An aspartate on a helix of the target, a MoaD/ThiS family protein from Kocuria, is the landmark of this site: the starting nanobody (VHH) meets it with both an arginine and a tyrosine. Nothing here has been measured; structures and outcomes alike are computed predictions.

Target sequence: MTVHYFAAAKAARGVETEELDISDLGNGSPTTLADVLAHLGSAHTEGRASGKTLTEVFARCTFLVDGTSSRREDAVPSTGRLDIMPPFAGG

Starting binder: QVKLEESGGGSVQAGGSLRLSCAASGHTYIAPWMGWFRQVPGKEREGVARIYLDDGFTWYADSVRDRFTISQDNAKNTVYLQMNSLKLEDTAIYYCTLRVLVSPTPYKYENVWGQGTQVTVSS

Predicted starting complex, target first:
């Protein structure tokens, strides 16, 4: 799936977009949004020690999976778009 | 190098409670979550509960929701499973697991597993 970072999330991650293979994140079960967010927060820790971590930014974000608001317990598709939208990001 | 040590299993009558513990030790690791799985002989191992270590988000299987509580003590690298209102169907070997990032690019995860602890619920 393609991950799109907005505003504070983009600043914390250091990129605007990335491709992510989620097939291994579910550990044999359907991958959830929680699995994706935990992976992104665990794998991308460099350069964040002086500011907010991705996980700290995620606590206040809205998550859209193919344009639909999703909760952490919801399954996510292997193909598609995840938008990570901090508050006040517009949209 | 990372080891999980489980404790707290045993026998209890239906309606009773048990508390499982799982302590992680060894070298430093990057792990998105710890959790509990259980296995009845002859069946596939099934997920019971997870705790996402950085943000504290918890997940539970429907069969245990509202009866089991997973929690963490970050100072001790330990997670707990409080099991209340136990039922005969909760009888299983319970395994603690830690999902460890072993390669960042491309990412690869492996599970570290505890030895398993028997939980037996009788009427």
């Amino acid at each position: 799936m393609t991950v799109h970072y907005f505003a504070a999330a983009k600043a914390a991650r250091g990129v605007e977009t990335e491709e992510l293979d989620i097939s291994d994140l579910g550990n044999g079960s359907p991958t959830t949004l929680a699995d994706v967010l935990a992976h992104l927060g665990s794998a991308h820790t460099e350069g964040r020690a002086s500011g907010k971590t991705l996980t700290e930014v995620f606590a206040r974000c809205t998550f859209l999976v193919d344009g639909t608001s999703s909760r952490r317990e919801d399954a996510v598709p292997s193909t598609g778009r995840l938008d990570i939208m901090p508050p006040f990001a517009g949209g | 190098q990372v080891k999980l040590e489980e404790s707290g299993g045993g026998s209890v009558q239906a309606g009773g409670s048990l508390r499982l513990s799982c302590a992680a030790s060894g070298h430093t690791y990057i792990a998105p979550w710890m959790g509990w799985f259980r296995q009845v002989p002859g069946k596939e191992r099934e997920g019971v509960a997870r705790i996402y270590l950085d943000d504290g988000f918890t997940w539970y299987a429907d069969s245990v929701r509202d009866r089991f509580t997973i929690s963490q003590d970050n100072a001790k690298n330990t997670v707990y499973l409080q099991m209340n209102s136990l039922k005969l169907e909760d009888t299983a070997i319970y395994y603690c697991t830690l999902r460890v990032l072993v390669s960042p690019t491309p990412y690869k995860y492996e599970n570290v597993w505890g030895q398993g602890t028997q939980v037996t619920v009788s009427s």

Numbering runs sequentially along each chain, without an antibody scheme. Each substitution is made in the best binder so far, which I call the template.

The N111S form of the binder is predicted to grip the target more tightly. In CDR3, the asparagine only grazes target loop residue N27, whereas the shorter serine hydrogen-bonds to it. Binder W33 also gains a hydrogen bond to the target's L25 backbone, and binder F37 and R50 settle against target N27 and G26, respectively. The smaller side chain probably lets this loop seat better. N111S joins the template.

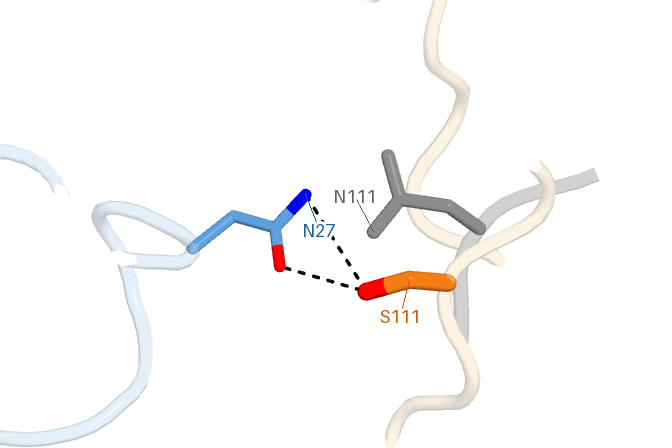
N111S beside target N27, with the old side chain gray, the new one orange and the target blue. The close-ups each come from a single predicted structure, whose polar contacts are dashed; only those that persist from model to model count as bonds in the text.

Should Y52F be made, predicted recognition of the target deteriorates sharply. This CDR2 tyrosine lies against target A34, D35 and A38 and hydrogen-bonds to T32 and D35. Phenylalanine keeps the packing but cannot make those bonds, which points to the hydroxyl as a major contributor.

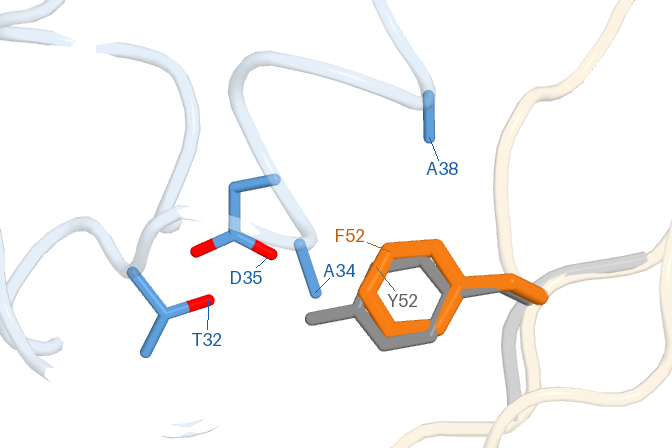
Y52F with target T32, A34, D35 and A38.

When it comes to I30R, modelled binding stays about where it was. The CDR1 isoleucine rests on target S42, while arginine hydrogen-bonds to that residue's backbone and to target T45. It looks like an even trade, and the template keeps isoleucine.

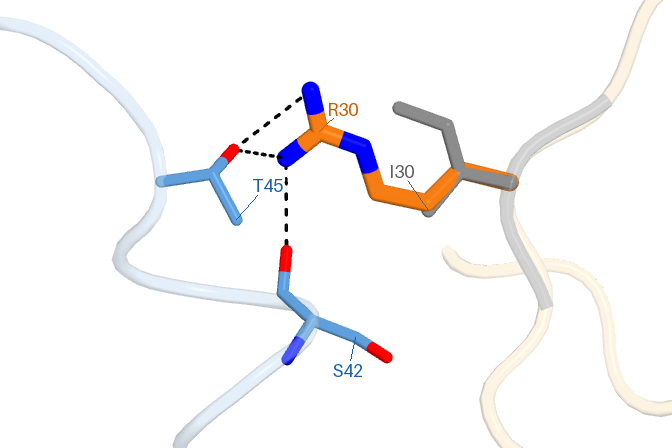
I30R with target S42 and T45.

The W33N form is expected to hold the target less tightly. The CDR1 tryptophan bonds to the target's L25 backbone and leans on N27; asparagine merely brushes target D35. Binder F37 and R50 also lose contacts with the same loop, so the large ring may help position it for its neighbors.

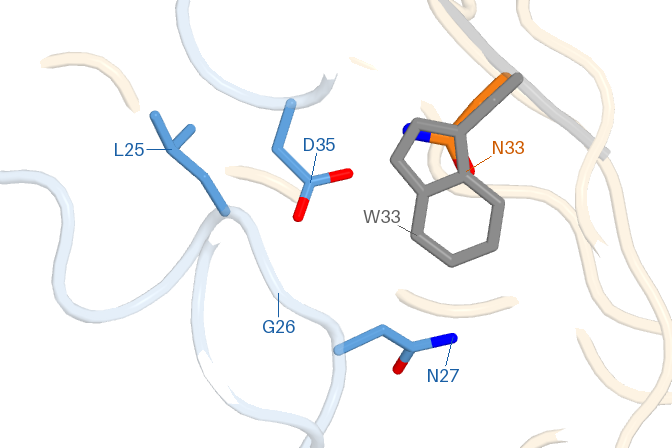
W33N with target L25, G26, N27 and D35.

Make Y52L, and computed recognition falls steeply. Leucine has neither the hydroxyl that bonds to target T32 and D35 nor the flat ring that covers the helix. No reliable binding arrangement emerges, so there are no new contacts to interpret.

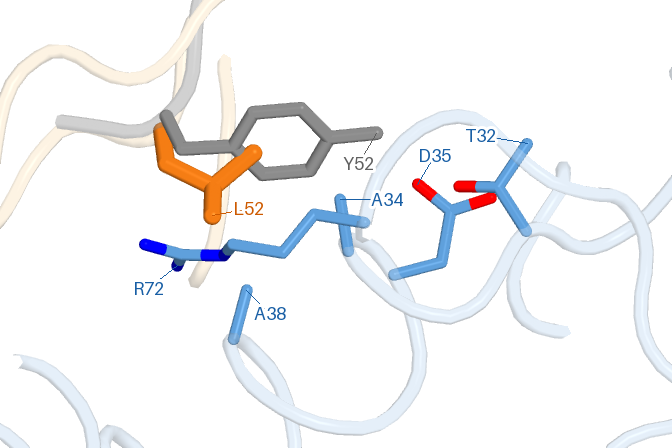
Y52L with target T32, A34, D35, A38 and R72.

As for P32K, predicted binding gets much worse. The CDR1 proline sits against A38 on the target helix, and the lysine variant cannot be placed with confidence. A long, charged side chain may fit poorly here, or CDR1 may need proline's rigidity.

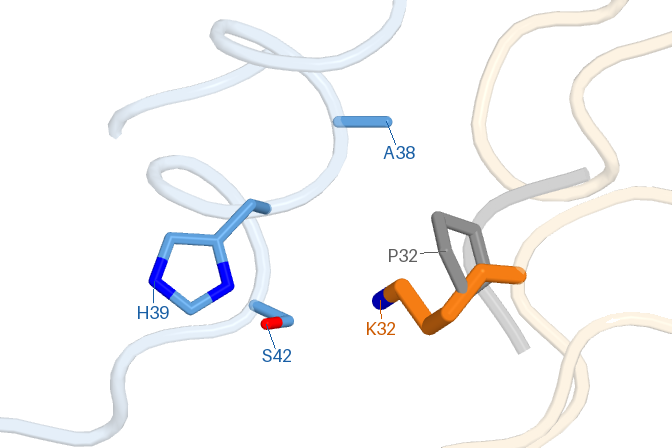
P32K with target A38, H39 and S42.

The Y52Q form has a far weaker modelled grip. Glutamine can hydrogen-bond in principle, but presumably cannot match tyrosine's reach to target T32 and D35 while covering A34 and A38. Its placement is too uncertain to check that.

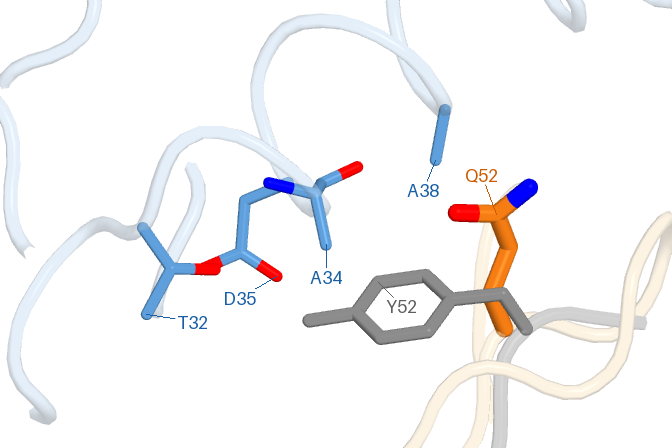
Y52Q with target T32, A34, D35 and A38.

Should D54L be made, recognition is predicted to improve. The CDR2 aspartate makes only glancing contact with target G41, S42 and T55, while leucine nestles against G41 and T55. A nonpolar side chain plausibly suits this uncharged patch better than a carboxylate, which is costly to strip of water. The template now carries N111S and D54L.

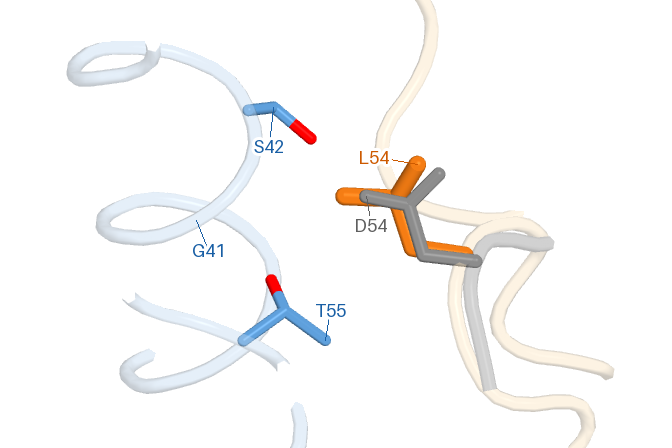
D54L with target G41, S42 and T55.

With P32I, computed binding gets far worse. Proline's fit against target A38 gives way to a complex with no dependable arrangement. Since isoleucine is also nonpolar, hydrophobicity alone seems insufficient here.

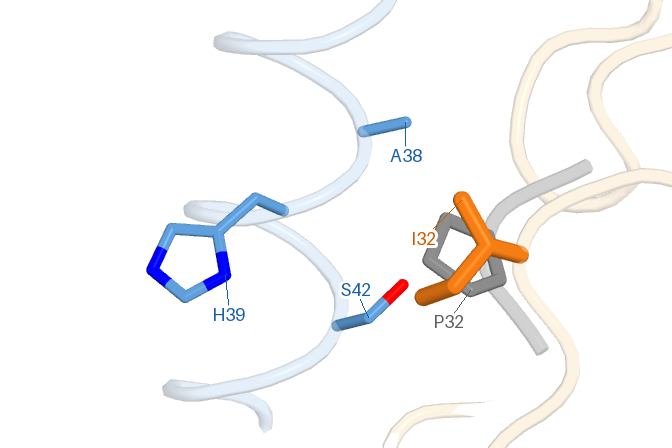
P32I with target A38, H39 and S42.

The D55M form is predicted to grip far less tightly. In the template, this CDR2 aspartate only skims target T55 and R72, and methionine does likewise while also brushing L37. Those local contacts do not explain so large a drop. Farther away, binder F37 and G47 lose contacts with target S29, and binder R50 stops packing against target G26, possibly reflecting a shift of the whole binder.

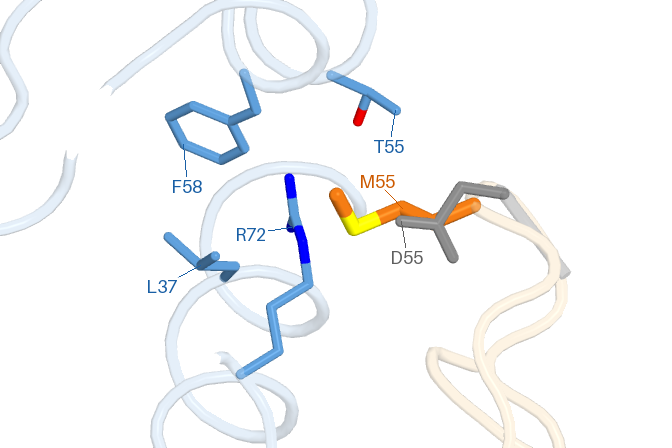
D55M with target L37, T55, F58 and R72.

Introduce Y52D, and modelled recognition deteriorates severely. Of tyrosine's target contacts, aspartate keeps only A38, and it brings a negative charge near target D35, which probably repels it. Binder R50 also loses its bond to the target's G26 backbone. Every replacement tried here lacks the combination of ring and hydroxyl.

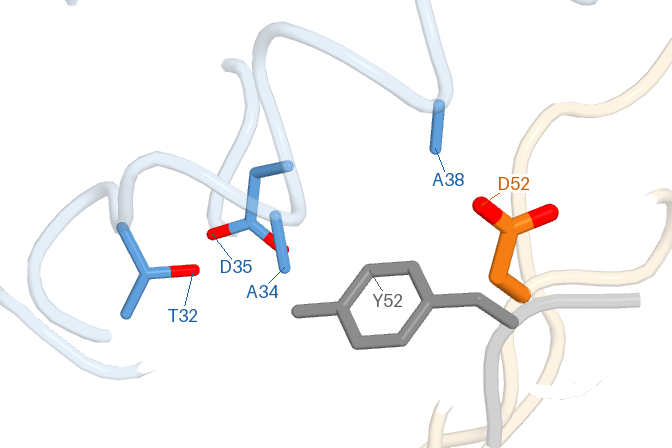
Y52D with target T32, A34, D35 and A38.

In the P32Y trial, predicted binding gets much worse. Tyrosine retains the contact with target A38 and adds a hydrogen bond to the target's L25 backbone. However, binder W33 loses its own bond to that backbone, and binder F37 and G47 let go of target S29. The bulky ring seems to win its bond at its neighbors' expense.

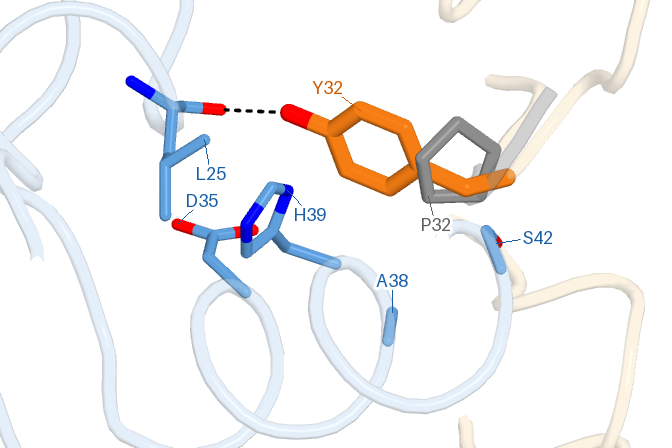
P32Y with target L25, D35, A38, H39 and S42.

The L101D form is expected to grip less tightly. This CDR3 leucine covers target A43, whose methyl group offers a charge nothing to pair with, and aspartate finds no stable contact. The salt bridge from binder R99 to target D24 disappears too.

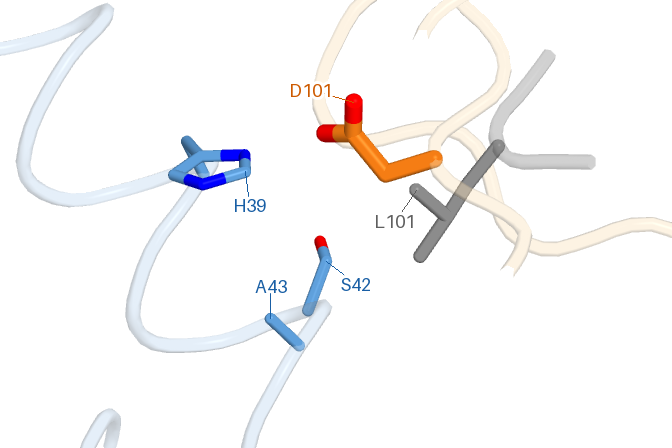
L101D with target H39, S42 and A43.

Should F57T be made, computed recognition drops greatly. The CDR2 phenylalanine lies against target A34 and R72, whereas threonine makes no lasting contact. It is probably too short to span the gap that the ring fills.

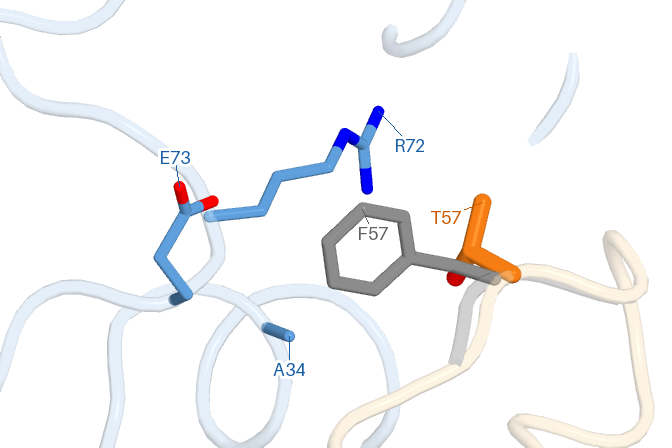
F57T with target A34, R72 and E73.

Now, when it comes to Y107M, predicted binding gets better. The CDR3 tyrosine touches target L20, L25 and H39 and bonds to the D21 backbone; methionine simply rests against D21 and H39. Elsewhere, binder P32, L101 and P104 gain packing on target H39, S42 and A43, respectively, though binder G47 and R50 each give up a loop contact. The flexible side chain may let the binder sit closer to the helix. Y107M joins N111S and D54L in the template.

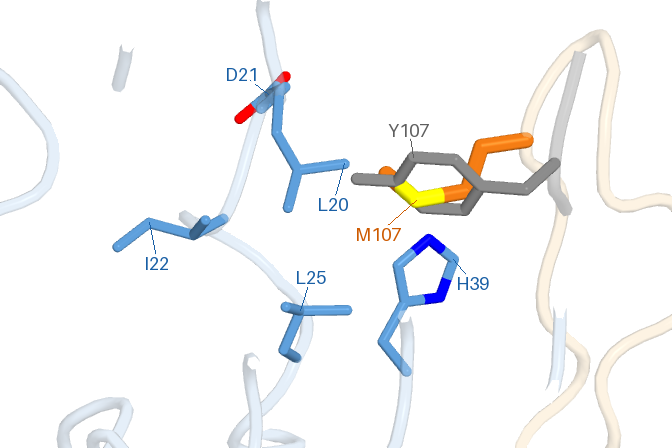
Y107M with target L20, D21, I22, L25 and H39.

The T97M form has a looser modelled grip. Threonine, at the base of CDR3, hydrogen-bonds to target N27, which methionine hardly engages. Binder W33 also loses its hold on target L25 and G26, suggesting that a small polar residue suits this loop better than a long nonpolar one.

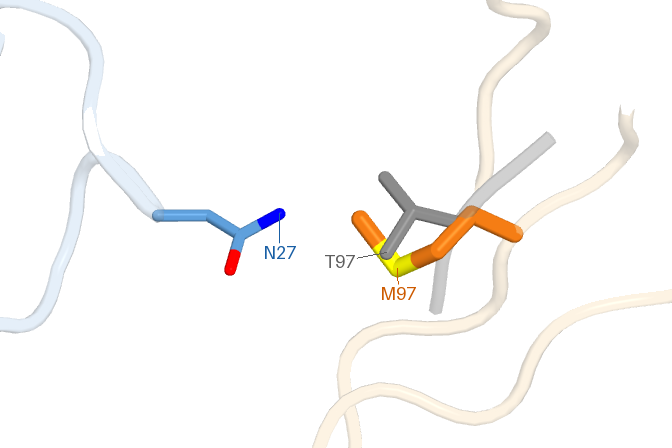
T97M with target N27.

Make P32D, and recognition is expected to deteriorate badly. Aspartate keeps proline's contacts with target A38 and H39 and adds a hydrogen bond to S42, so the local picture does not explain the result. The cost may lie in burying a charge, or in CDR3, where binder R99 loses its salt bridge to target D24 and binder M107 comes off target D21.

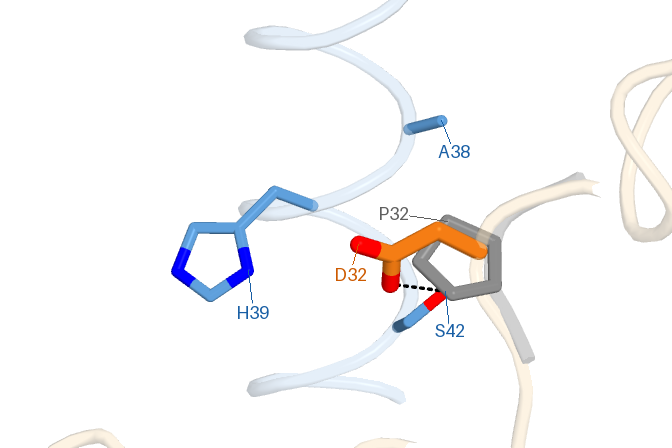
P32D with target A38, H39 and S42.

As for P32I, retried on the template containing M107, computed binding again gets far worse. Where proline fits against target A38 and H39, isoleucine only grazes A38 and S42, and binder W33 and F37 lose contacts with the target loop. With such different replacements all faring poorly, proline's compact shape and backbone constraint are the likely explanation.

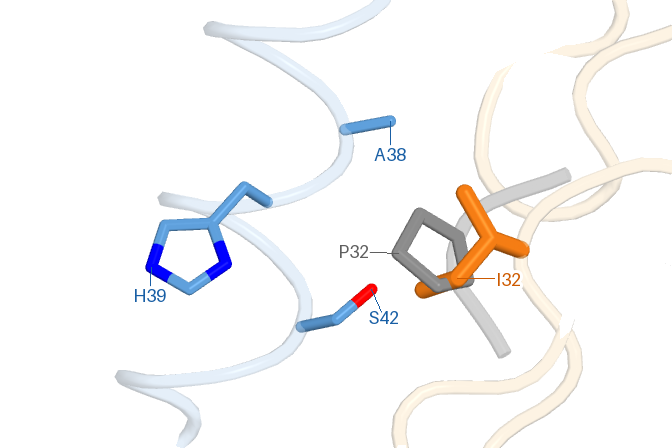
P32I with target A38, H39 and S42.

The R99L form is predicted to grip less tightly. This CDR3 arginine forms a salt bridge with target D24, bonds to its backbone and lies along N27. Leucine packs against target L25 and N27, which apparently cannot make up for the polar links. Binder P32, L101 and P104 also lose the helix contacts that arrived with Y107M.

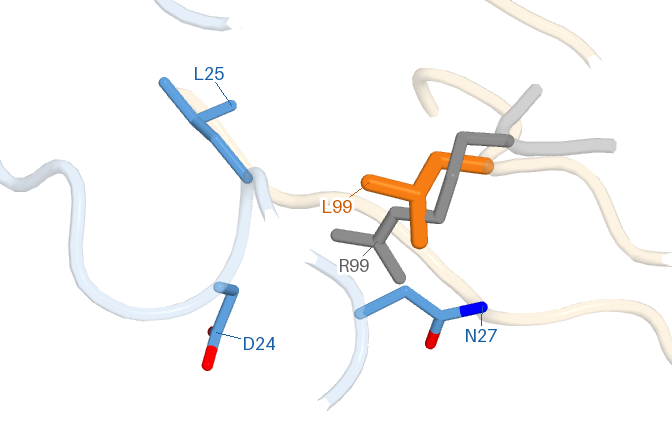
R99L with target D24, L25 and N27.

The best design overall carries N111S, D54L and Y107M. It has a confidently modelled interface and is predicted to bind far better than the starting nanobody.

Final sequence: QVKLEESGGGSVQAGGSLRLSCAASGHTYIAPWMGWFRQVPGKEREGVARIYLLDGFTWYADSVRDRFTISQDNAKNTVYLQMNSLKLEDTAIYYCTLRVLVSPTPMKYESVWGQGTQVTVSS

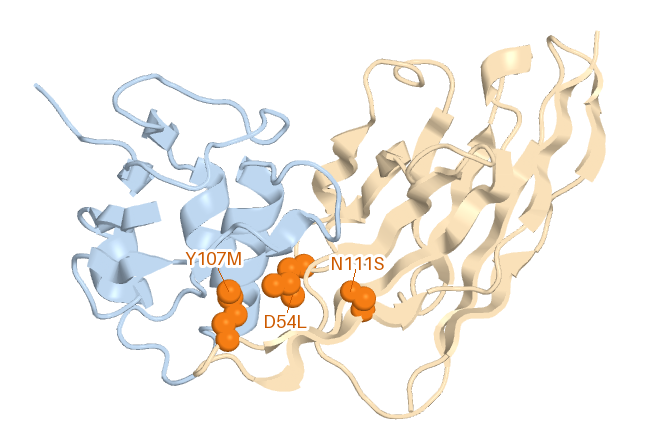
The whole final complex, target pale blue and binder pale orange, with the N111S, D54L and Y107M side chains as orange spheres.

So what does this target want? Along its helix, the predictions favor a binder with proline at 32, tyrosine at 52 for both ring and hydroxyl, and a large ring at 57. Nonpolar side chains do well nearby: leucine at 54 and 101, and flexible methionine at 107. At the target loop, they favor tryptophan at binder position 33, small hydroxyl residues at 97 and 111 to bond with target N27, and arginine at 99 to pair with target D24. Binder R50 and Y109 also engage target D35 and H39, respectively, though no trial tests them, while binder position 30 accepts either isoleucine or arginine.

The predictions argue against replacing binder P32 or Y52, shrinking W33 or F57, or putting aspartate at 54 or 101. They also warn against adding hydrophobic side chains indiscriminately: methionine at 55 or 97 and leucine at 99 all do worse than the polar residues they replace.